The target is bacterial peptide deformylase: MATLDIKFLPDPILRRKARPVSRVDARIQRLLDDMLETMYASNGVGLAAPQVGISQRLIVLDIGDGPIRVVNPRLTFLGDEEELATEGCLSVPGVVGDVWRSLRILVRGLDENGRSLKLQAEGFLARAFQHEVDHLDGVLFVDKASDVRPITTEEAPEEDLEEGAPLDQTARSA

The starting binder is a nanobody, numbered sequentially along its chain: QVQLQESGGGLVQAGGSLRLSCAASGSLSDDDIAGWYRQAPGKQREFVAISIGKATVYAGSVKGRFTISRDNAKNTVYLQMNSLEPEDTAVYYCNVKTYPGEYWGQGTQVTVSA

Structure prediction before any mutation:
């Protein structure tokens, strides 16, 4: 297993609609494992395949309850309740913003063994799923966020990594 | 290759305004990250403002006084600086991140007198 290189804006792969996977084979299983290793190494709670240069519909998450791998995820919103919270993104380093997300969702797709997965998510887990599935459609949190601002220690979000590259990383000597 | 040419710097009294321009030699897309940085003598270069798609991000010291904007028809990035203070005195640099390159302007001097 190996860590993968994270892609940052303005890499156009982040704006591409990722393609569905036709079957979960050993190559896909290895990709999912490499994505998890990359997510953990970056202190992230979620990662979508486009963020590592792979235009396929793969996501991984771990919000503290162990890893979740989903192939070809599809979301259904359960009810119309929403919650506003701060999000950040490994692929948009140094900034956070406030995003409205559905409070409850149903997730469908395939697991790492190619078997049907059906999972109801609420709260922070629901937020993380919505964030990662947006990546598969070329949508970034900055497209939906209000009050986009530099990251501070107080505002480090729990999803998609508190430790995205700081803005002053781009201010180093040219 | 993108070349960036800054203009609009100069001497201004405190409370005054300046508008900096950064003309790019090639097309800028909405996804390109455009920004302004500044460096005062003896200090490190610091972040001022960036434009990421439709979002804008400001350093705390300039929020509410400075406005970044873009004119894609002219391939130009602007920084409107209002209510200038002597502490804003610095060389201001334009920065554009495209895929796969990052480009810097030569800098333009802004001097704010008391």
């Amino acid at each position: 297993m190996a860590t993968l290189d994270i892609k940052f804006l303005p890499d156009p792969i982040l704006r591409r609609k990722a393609r569905p996977v036709s079957r979960v084979d050993a190559r896909i299983q290895r990709l999912l494992d490499d994505m998890l290793e990359t997510m953990y190494a970056s202190n992230g709670v979620g990662l979508a395949a486009p963020q590592v240069g792979i235009s396929q519909r793969l996501i991984v998450l771990d919000i503290g309850d162990g890893p979740i791998r989903v192939v070809n995820p599809r979301l259904t919103f359960l009810g119309d309740e929403e919650e506003l919270a701060t999000e950040g993104c490994l692929s948009v380093p140094g900034v956070v913003g406030d995003v409205w997300r559905s409070l409850r969702i149903l997730v469908r797709g395939l697991d790492e063994n190619g078997r049907s997965l059906k999972l109801q998510a609420e709260g922070f887990l629901a937020r993380a799923f919505q964030h990662e599935v947006d990546h598969l459609d070329g949508v970034l949190f900055v497209d939906k966020a209000s009050d986009v601002r530099p990251i501070t220690t107080e505002e480090a979000p729990e999803e998609d990594l508190e430790e995205g590259a700081p803005l002053d990383q781009t201010a180093r000597s040219a | 290759q993108v070349q960036l040419q800054e203009s609009g710097g100069g001497l201004v009294q405190a409370g005054g305004s300046l508008r900096l321009s950064c003309a790019a030699s090639g097309s800028l897309s909405d996804d390109d990250i455009a920004g302004w940085y500044r460096q005062a003598p003896g200090k490190q270069r610091e972040f001022v403002a960036i434009s990421i798609g439709k979002a804008t991000v400001y350093a705390g010291s300039v929020k509410g006084r400075f406005t970044i904007s873009r004119d894609n028809a002219k391939n130009t990035v602007y920084l409107q600086m209002n209510s200038l203070e002597p502490e804003d005195t610095a060389v201001y640099y334009c920065n554009v991140k495209t895929y796969p390159g990052e480009y810097w302007g030569q800098g333009t001097q802004v001097t704010v007198s008391a």

All structures and binding effects described here are computed predictions, and none has been measured.

Q: The template, meaning the best design so far, is initially the starting nanobody. Its CDR1 residue Asp31 packs against target Arg15 and forms a salt bridge with it, while Asp32 grazes target Pro10. What do Asp31Ile and Asp32Ile do?

A: Predicted affinity decreases sharply, and the variant has no reliable pose. Isoleucine cannot pair with arginine's positive charge, so losing the salt bridge is a plausible cause, though either substitution could contribute.

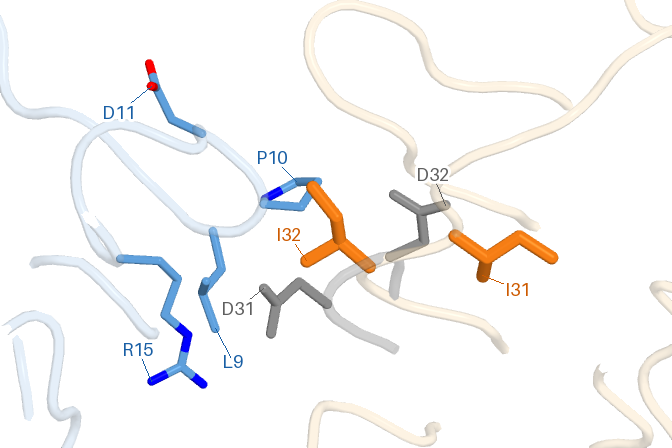
Asp31Ile and Asp32Ile are overlaid on the earlier pose near Leu9, Pro10, Asp11 and Arg15, with old side chains gray, new ones orange and target residues blue. Here and below, any dashes link polar atoms that lie close in one sampled model; only those that persist from model to model count as bonds in the text.

Q: Binder Tyr99, in CDR3, rests against target Asp11 and Pro12, and binder Asp32 just reaches Pro10. How does Asp32Pro with Tyr99Asn fare?

A: The modelled interface deteriorates, leaving the binder's placement uncertain. Asparagine lacks the broad aromatic face that suits a proline ring, and the new proline may also constrain CDR1.

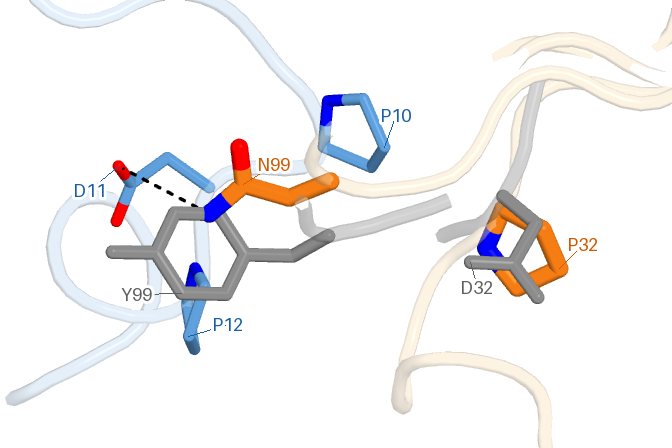
Asp32Pro and Tyr99Asn are shown with target Pro10, Asp11 and Pro12.

Q: Binder Tyr58 in CDR2 brushes target Pro150, and Thr98 in CDR3 brushes target Pro10. What follows from Tyr58Pro and Thr98Ile?

A: Predicted affinity is about the same, and the template stays. Both contacts remain faint, while a shifted pose brings binder Lys97 and Tyr99 against Pro10. The substituted side chains seem peripheral to the interface.

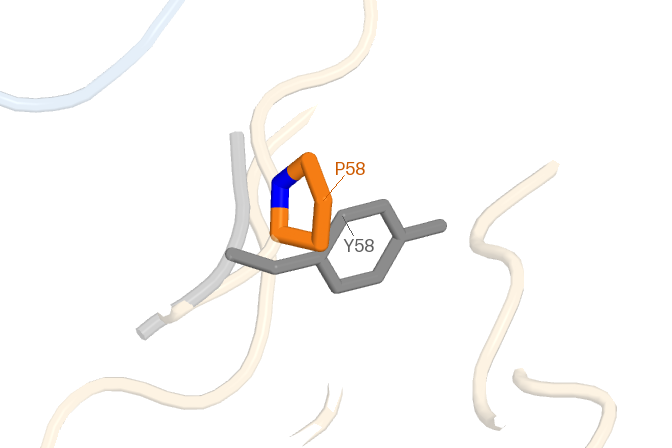
Tyr58Pro is shown, with no target residue near enough to draw.

Q: Binder Val57, in CDR2, nestles against target Val95, Val148, Arg149 and Pro150, and binder Asp31 pairs with Arg15. What happens with Asp31Glu and Val57Asp?

A: The modelled interface deteriorates badly, and no dependable pose emerges. Despite the nearby arginine, the patch around position 57 is largely nonpolar, so burying a carboxylate there is probably costly. Glutamate keeps the charge at 31, but its extra length may misplace it.

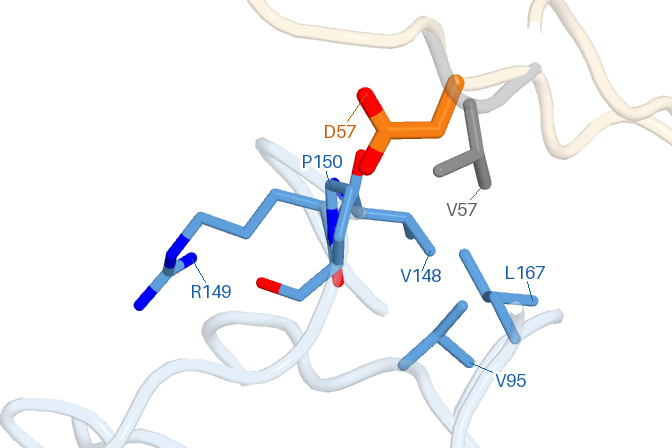
Val57Asp is overlaid on the earlier pose beside target Val95, Val148, Arg149, Pro150 and Leu167.

Q: Binder Asp30 in CDR1 has no steady target contact, and Lys97 in CDR3 only skims target Pro10. What is the effect of Asp30Ser with Lys97Arg?

A: Predicted affinity holds roughly level, so neither substitution is kept. The pose moves and Arg97 packs against Pro10, while Ser30 makes no lasting contact. An added contact does not guarantee a better design.

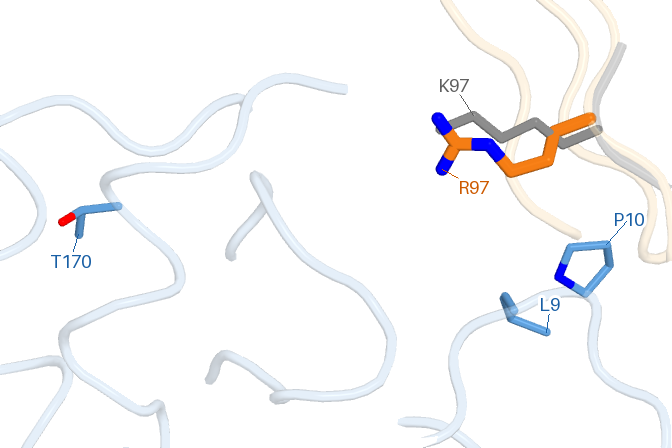
Lys97Arg is shown with target Leu9, Pro10 and Thr170.

Q: Binder Asp31 engages target Arg15, and Val57 covers the patch around target Val148. How do Asp31Pro and Val57Gly compare with the template?

A: Predicted affinity decreases. In a shifted pose, Pro31 only grazes target Pro10 and Gly57 only grazes Val148, although binder Ile52 gains packing on target Val142. That gain apparently cannot replace both a salt bridge and valine's nonpolar surface.

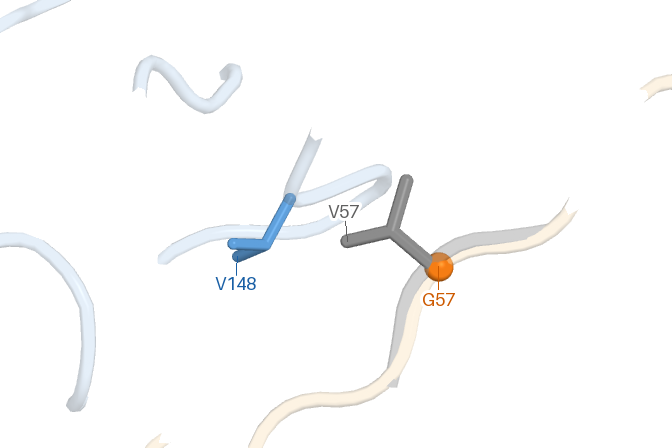
Val57Gly is shown near target Val148, with the old binder overlaid on the new pose.

Q: Binder Ala55 in CDR2 sits against target Val148, whereas Glu102 in CDR3 makes no steady contact. What comes of Ala55Leu and Glu102Phe?

A: There is a large decrease in predicted affinity, with no trustworthy pose. Leucine may be too bulky for a spot that a methyl group already fills, though an indirect effect of Phe102 cannot be excluded.

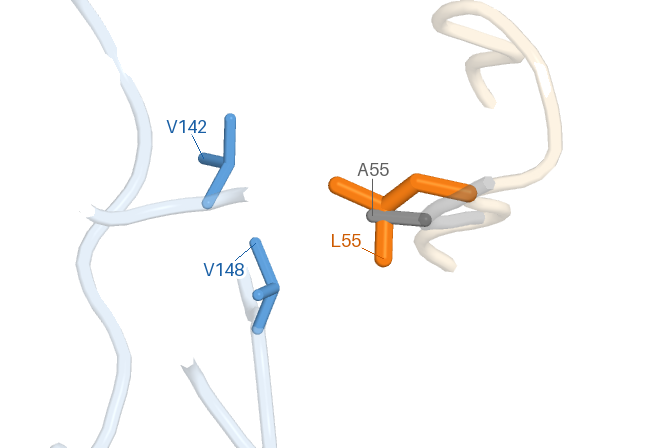
Ala55Leu is shown with target Val142 and Val148.

Q: Binder Thr56 in CDR2 lightly touches target Val148, as Lys97 does target Pro10. What do Thr56Ser and Lys97Arg do together?

A: The modelled interface improves, and this variant becomes the template. Ser56 still brushes Val148, Arg97 brushes target Pro10 and Gln169, and the pose shifts so that binder Asp31 loses its packing on Arg15. These contacts do not explain the gain. Lys97Arg made little difference alongside Asp30Ser, which hints at a role for serine 56 without isolating it.

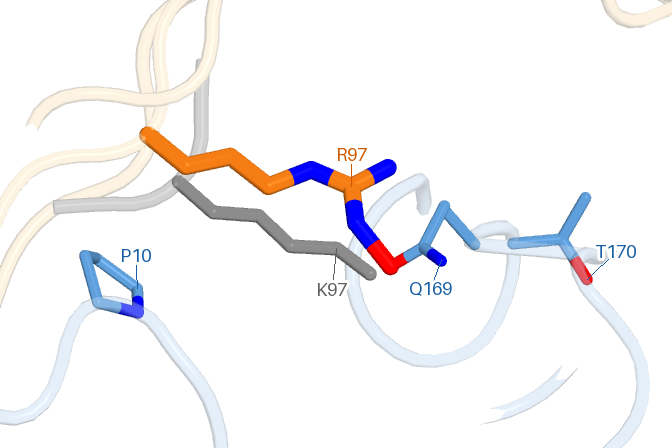
Lys97Arg is shown with target Pro10, Gln169 and Thr170.

Q: Binder Val57 still lies against target Val95, Val148, Arg149 and Pro150, with Tyr58 at the edge of Pro150. How does Val57Leu with Tyr58Met fare?

A: Predicted affinity decreases steeply, and the binder cannot be placed with confidence. Both replacements are hydrophobic, so shape may be the problem: leucine is longer than valine and branches farther from the backbone. Met58 could share the blame.

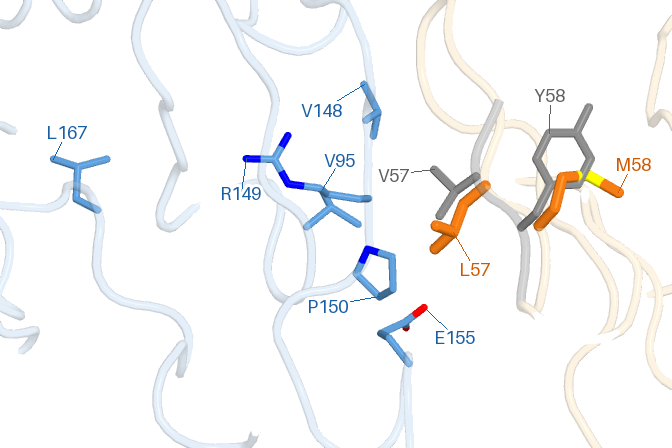
Val57Leu and Tyr58Met are shown with target Val95, Val148, Arg149, Pro150, Glu155 and Leu167.

Q: Binder Ala55 packs against target Val148, and Tyr58 skims target Pro150. What follows from Ala55Phe and Tyr58Arg?

A: The modelled interface deteriorates severely. Phe55 packs on target Ala145 and Val148, Arg58 stays marginal, and binder Asp31 and Ile52 gain contact with target Leu9. However, the pose shifts and binder framework residue Lys63 loses its salt bridge to target Asp147. As with leucine, bulk at 55 may displace the binder.

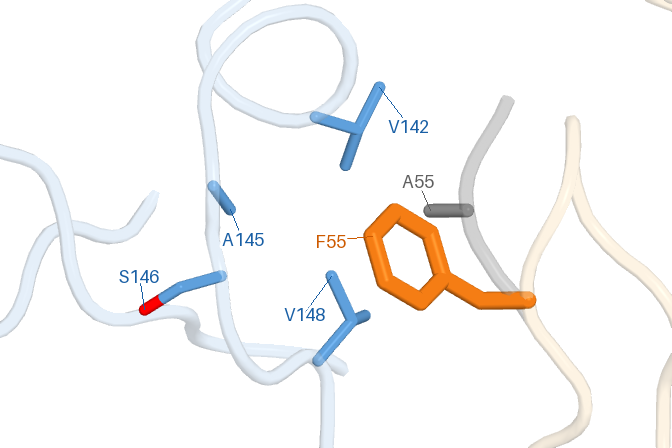
Ala55Phe is shown with target Val142, Ala145, Ser146 and Val148.

Q: Neither binder Ser29 in CDR1 nor Pro100 in CDR3 touches the target steadily. What happens with Ser29Phe and Pro100His?

A: Predicted affinity decreases. Neither new residue makes steady contact, yet the pose changes: binder Asp31 packs on target Leu9 and Arg15, while binder Ile33 loses Leu9. The effect is probably indirect, perhaps through loop shape.

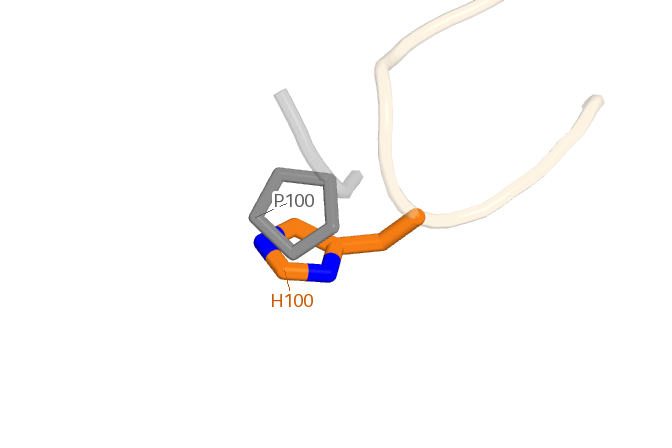
Pro100His is shown, with no target residue within drawing range.

Q: In this template, CDR2 residue Ile52 lightly touches target Leu9, Val92 and Val142, and Ser56 grazes Val148. What do Ile52Leu and Ser56Leu do?

A: The modelled interface deteriorates. Leu52 packs on Val142 alone, and Leu56 still only brushes Val148. Isoleucine's branching may suit this nonpolar surface better, or leucine at 56 may add bulk with little to bury it against.

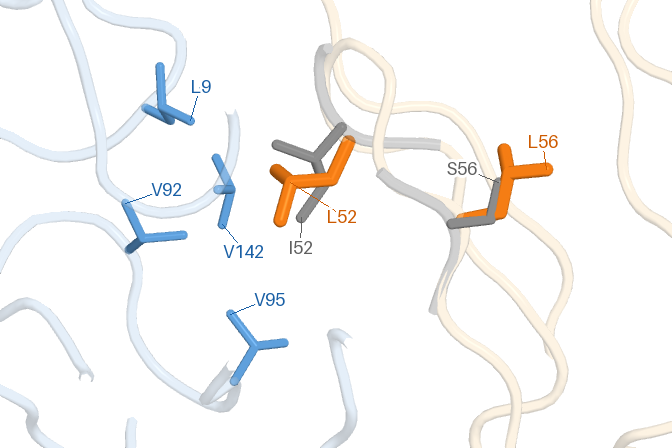
Ile52Leu and Ser56Leu are shown with target Leu9, Val92, Val95 and Val142.

Q: Binder Ser56 skims target Val148, and Arg97 skims target Pro10 and Gln169. What is the result of Ser56Gly with Arg97Met?

A: Predicted affinity decreases markedly. Gly56 remains marginal, Met97 packs on Pro10, binder Asp31 regains packing on Arg15, and binder Ile52 packs on target Val92 and Val95. The added contacts leave the loss unexplained, though glycine could loosen CDR2 and methionine removes a positive charge.

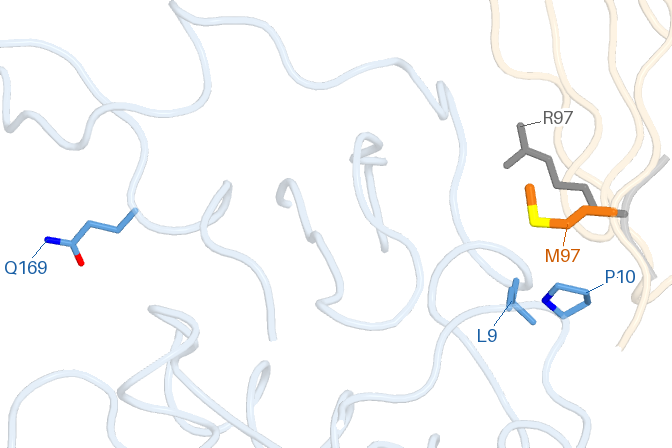
Arg97Met is shown with target Leu9, Pro10 and Gln169.

Q: Binder Gly53 in CDR2 and Pro100 in CDR3 both lack steady target contacts. How does Gly53Val with Pro100Asn fare?

A: Predicted affinity increases, making this the new template. Val53 packs on target Val142, while Asn100 makes no steady contact. The pose adjusts so that binder Asp31 packs on target Leu9 and Arg15, and binder Ile52 on Leu9. Valine probably supplies nonpolar surface that glycine lacked, although Asn100 may help indirectly.

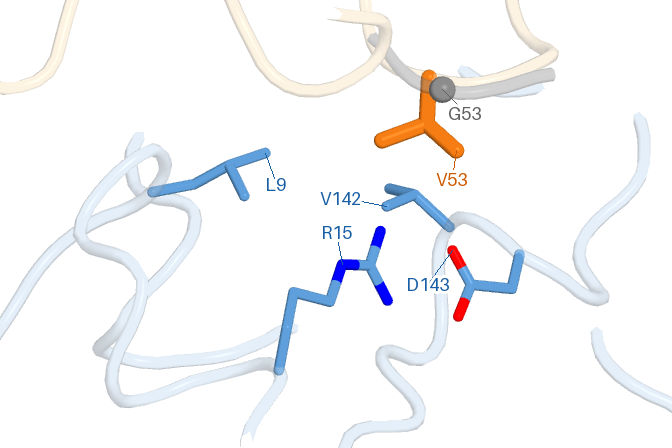
Gly53Val is shown with target Leu9, Arg15, Val142 and Asp143.

Q: Binder Ile52 now packs against target Leu9, and Arg97 just reaches target Pro10. What comes of Ile52Trp and Arg97Leu?

A: The modelled interface deteriorates greatly, and the pose is no longer reliable. Tryptophan may overfill the space beside Leu9. This is also another large loss accompanying a nonpolar residue at 97, so either substitution could be responsible.

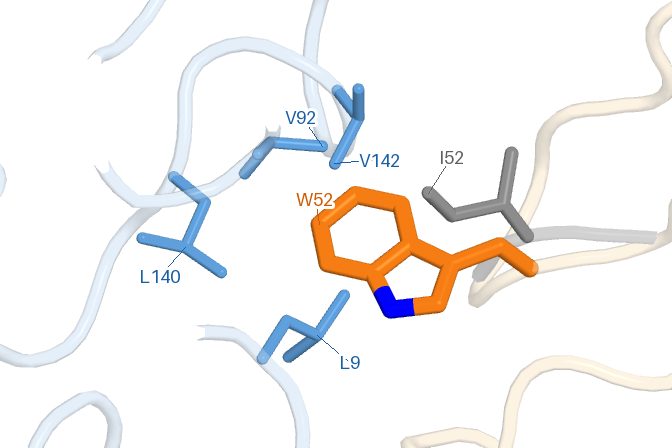
Ile52Trp is overlaid on the earlier pose near target Leu9, Val92, Leu140 and Val142.

Q: Binder Asp32 brushes target Pro10, and Ser56 brushes target Val148. What do Asp32Phe and Ser56Asp do?

A: Predicted affinity decreases by a wide margin. Both contacts stay faint, but the binder moves. Its Ile33 gains packing on Pro10, and its framework Phe47 packs on target Leu167 and makes a backbone hydrogen bond to target Asp168. Meanwhile, binder Asp31 loses packing on Leu9 and Arg15, and Ile52 loses Leu9. The lost contacts seem to matter more.

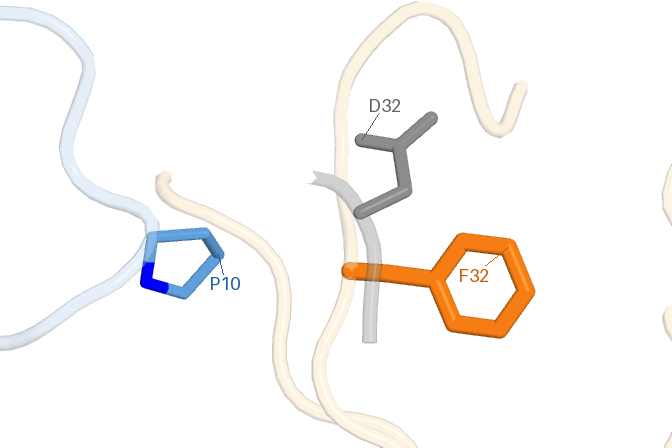
Asp32Phe is shown with target Pro10.

Q: Binder Val53 rests on target Val142, and Ser56 grazes target Val148. What happens with Val53Ala and Ser56Thr?

A: The modelled interface deteriorates. Ala53 only skims target Arg15, Val142 and Asp143, while Thr56 keeps a faint contact with Val148. Alanine is probably too short to pack well, but the return to threonine may also cost something.

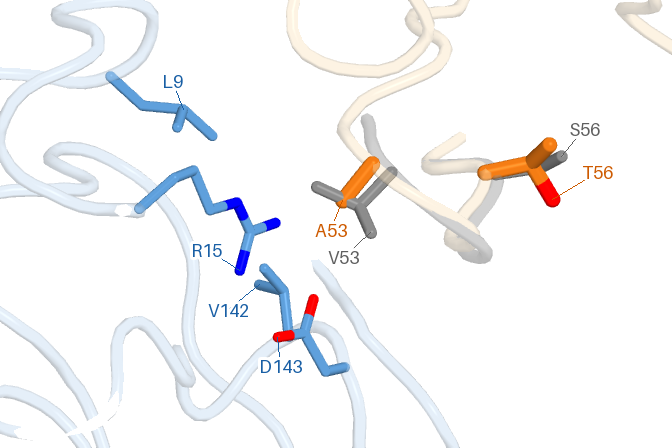
Val53Ala and Ser56Thr are shown with target Leu9, Arg15, Val142 and Asp143.

The best design carries Gly53Val, Thr56Ser, Lys97Arg and Pro100Asn. Its modelled interface is confident and far better than that of the starting nanobody.

Its sequence is: QVQLQESGGGLVQAGGSLRLSCAASGSLSDDDIAGWYRQAPGKQREFVAISIVKASVYAGSVKGRFTISRDNAKNTVYLQMNSLEPEDTAVYYCNVRTYNGEYWGQGTQVTVSA

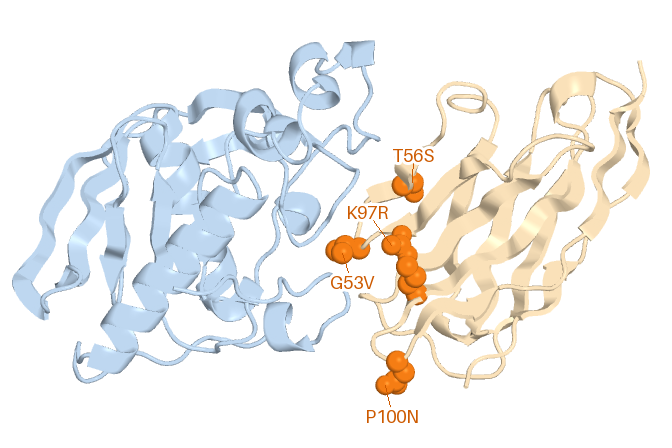
The whole final complex shows the target in pale blue, the binder in pale orange and the side chains that differ from the start as orange spheres.

Against this target, the predictions favor compact nonpolar side chains flanked by salt bridges. Binder Ile33 and Ile52 cover target Leu9, Val53 meets Val142, Ala55 meets Val148, and Val57 fits against Val95, Val148, Arg149 and Pro150. They also favor keeping binder Asp31 for target Arg15, binder Lys63 for target Asp147, and the aromatic binder Tyr99 against target Asp11 and Pro12. At the binder's margins, the preference appears to be for aspartate at 32, serine at 56 and a positive charge at 97.

The predictions disfavor bulk at binder positions 52 and 55, shrinking Val53, and making Val57 charged, longer or smaller. Because substitutions came in pairs, these preferences are inferences, but together they suggest that a close fit matters more here than extra hydrophobic surface.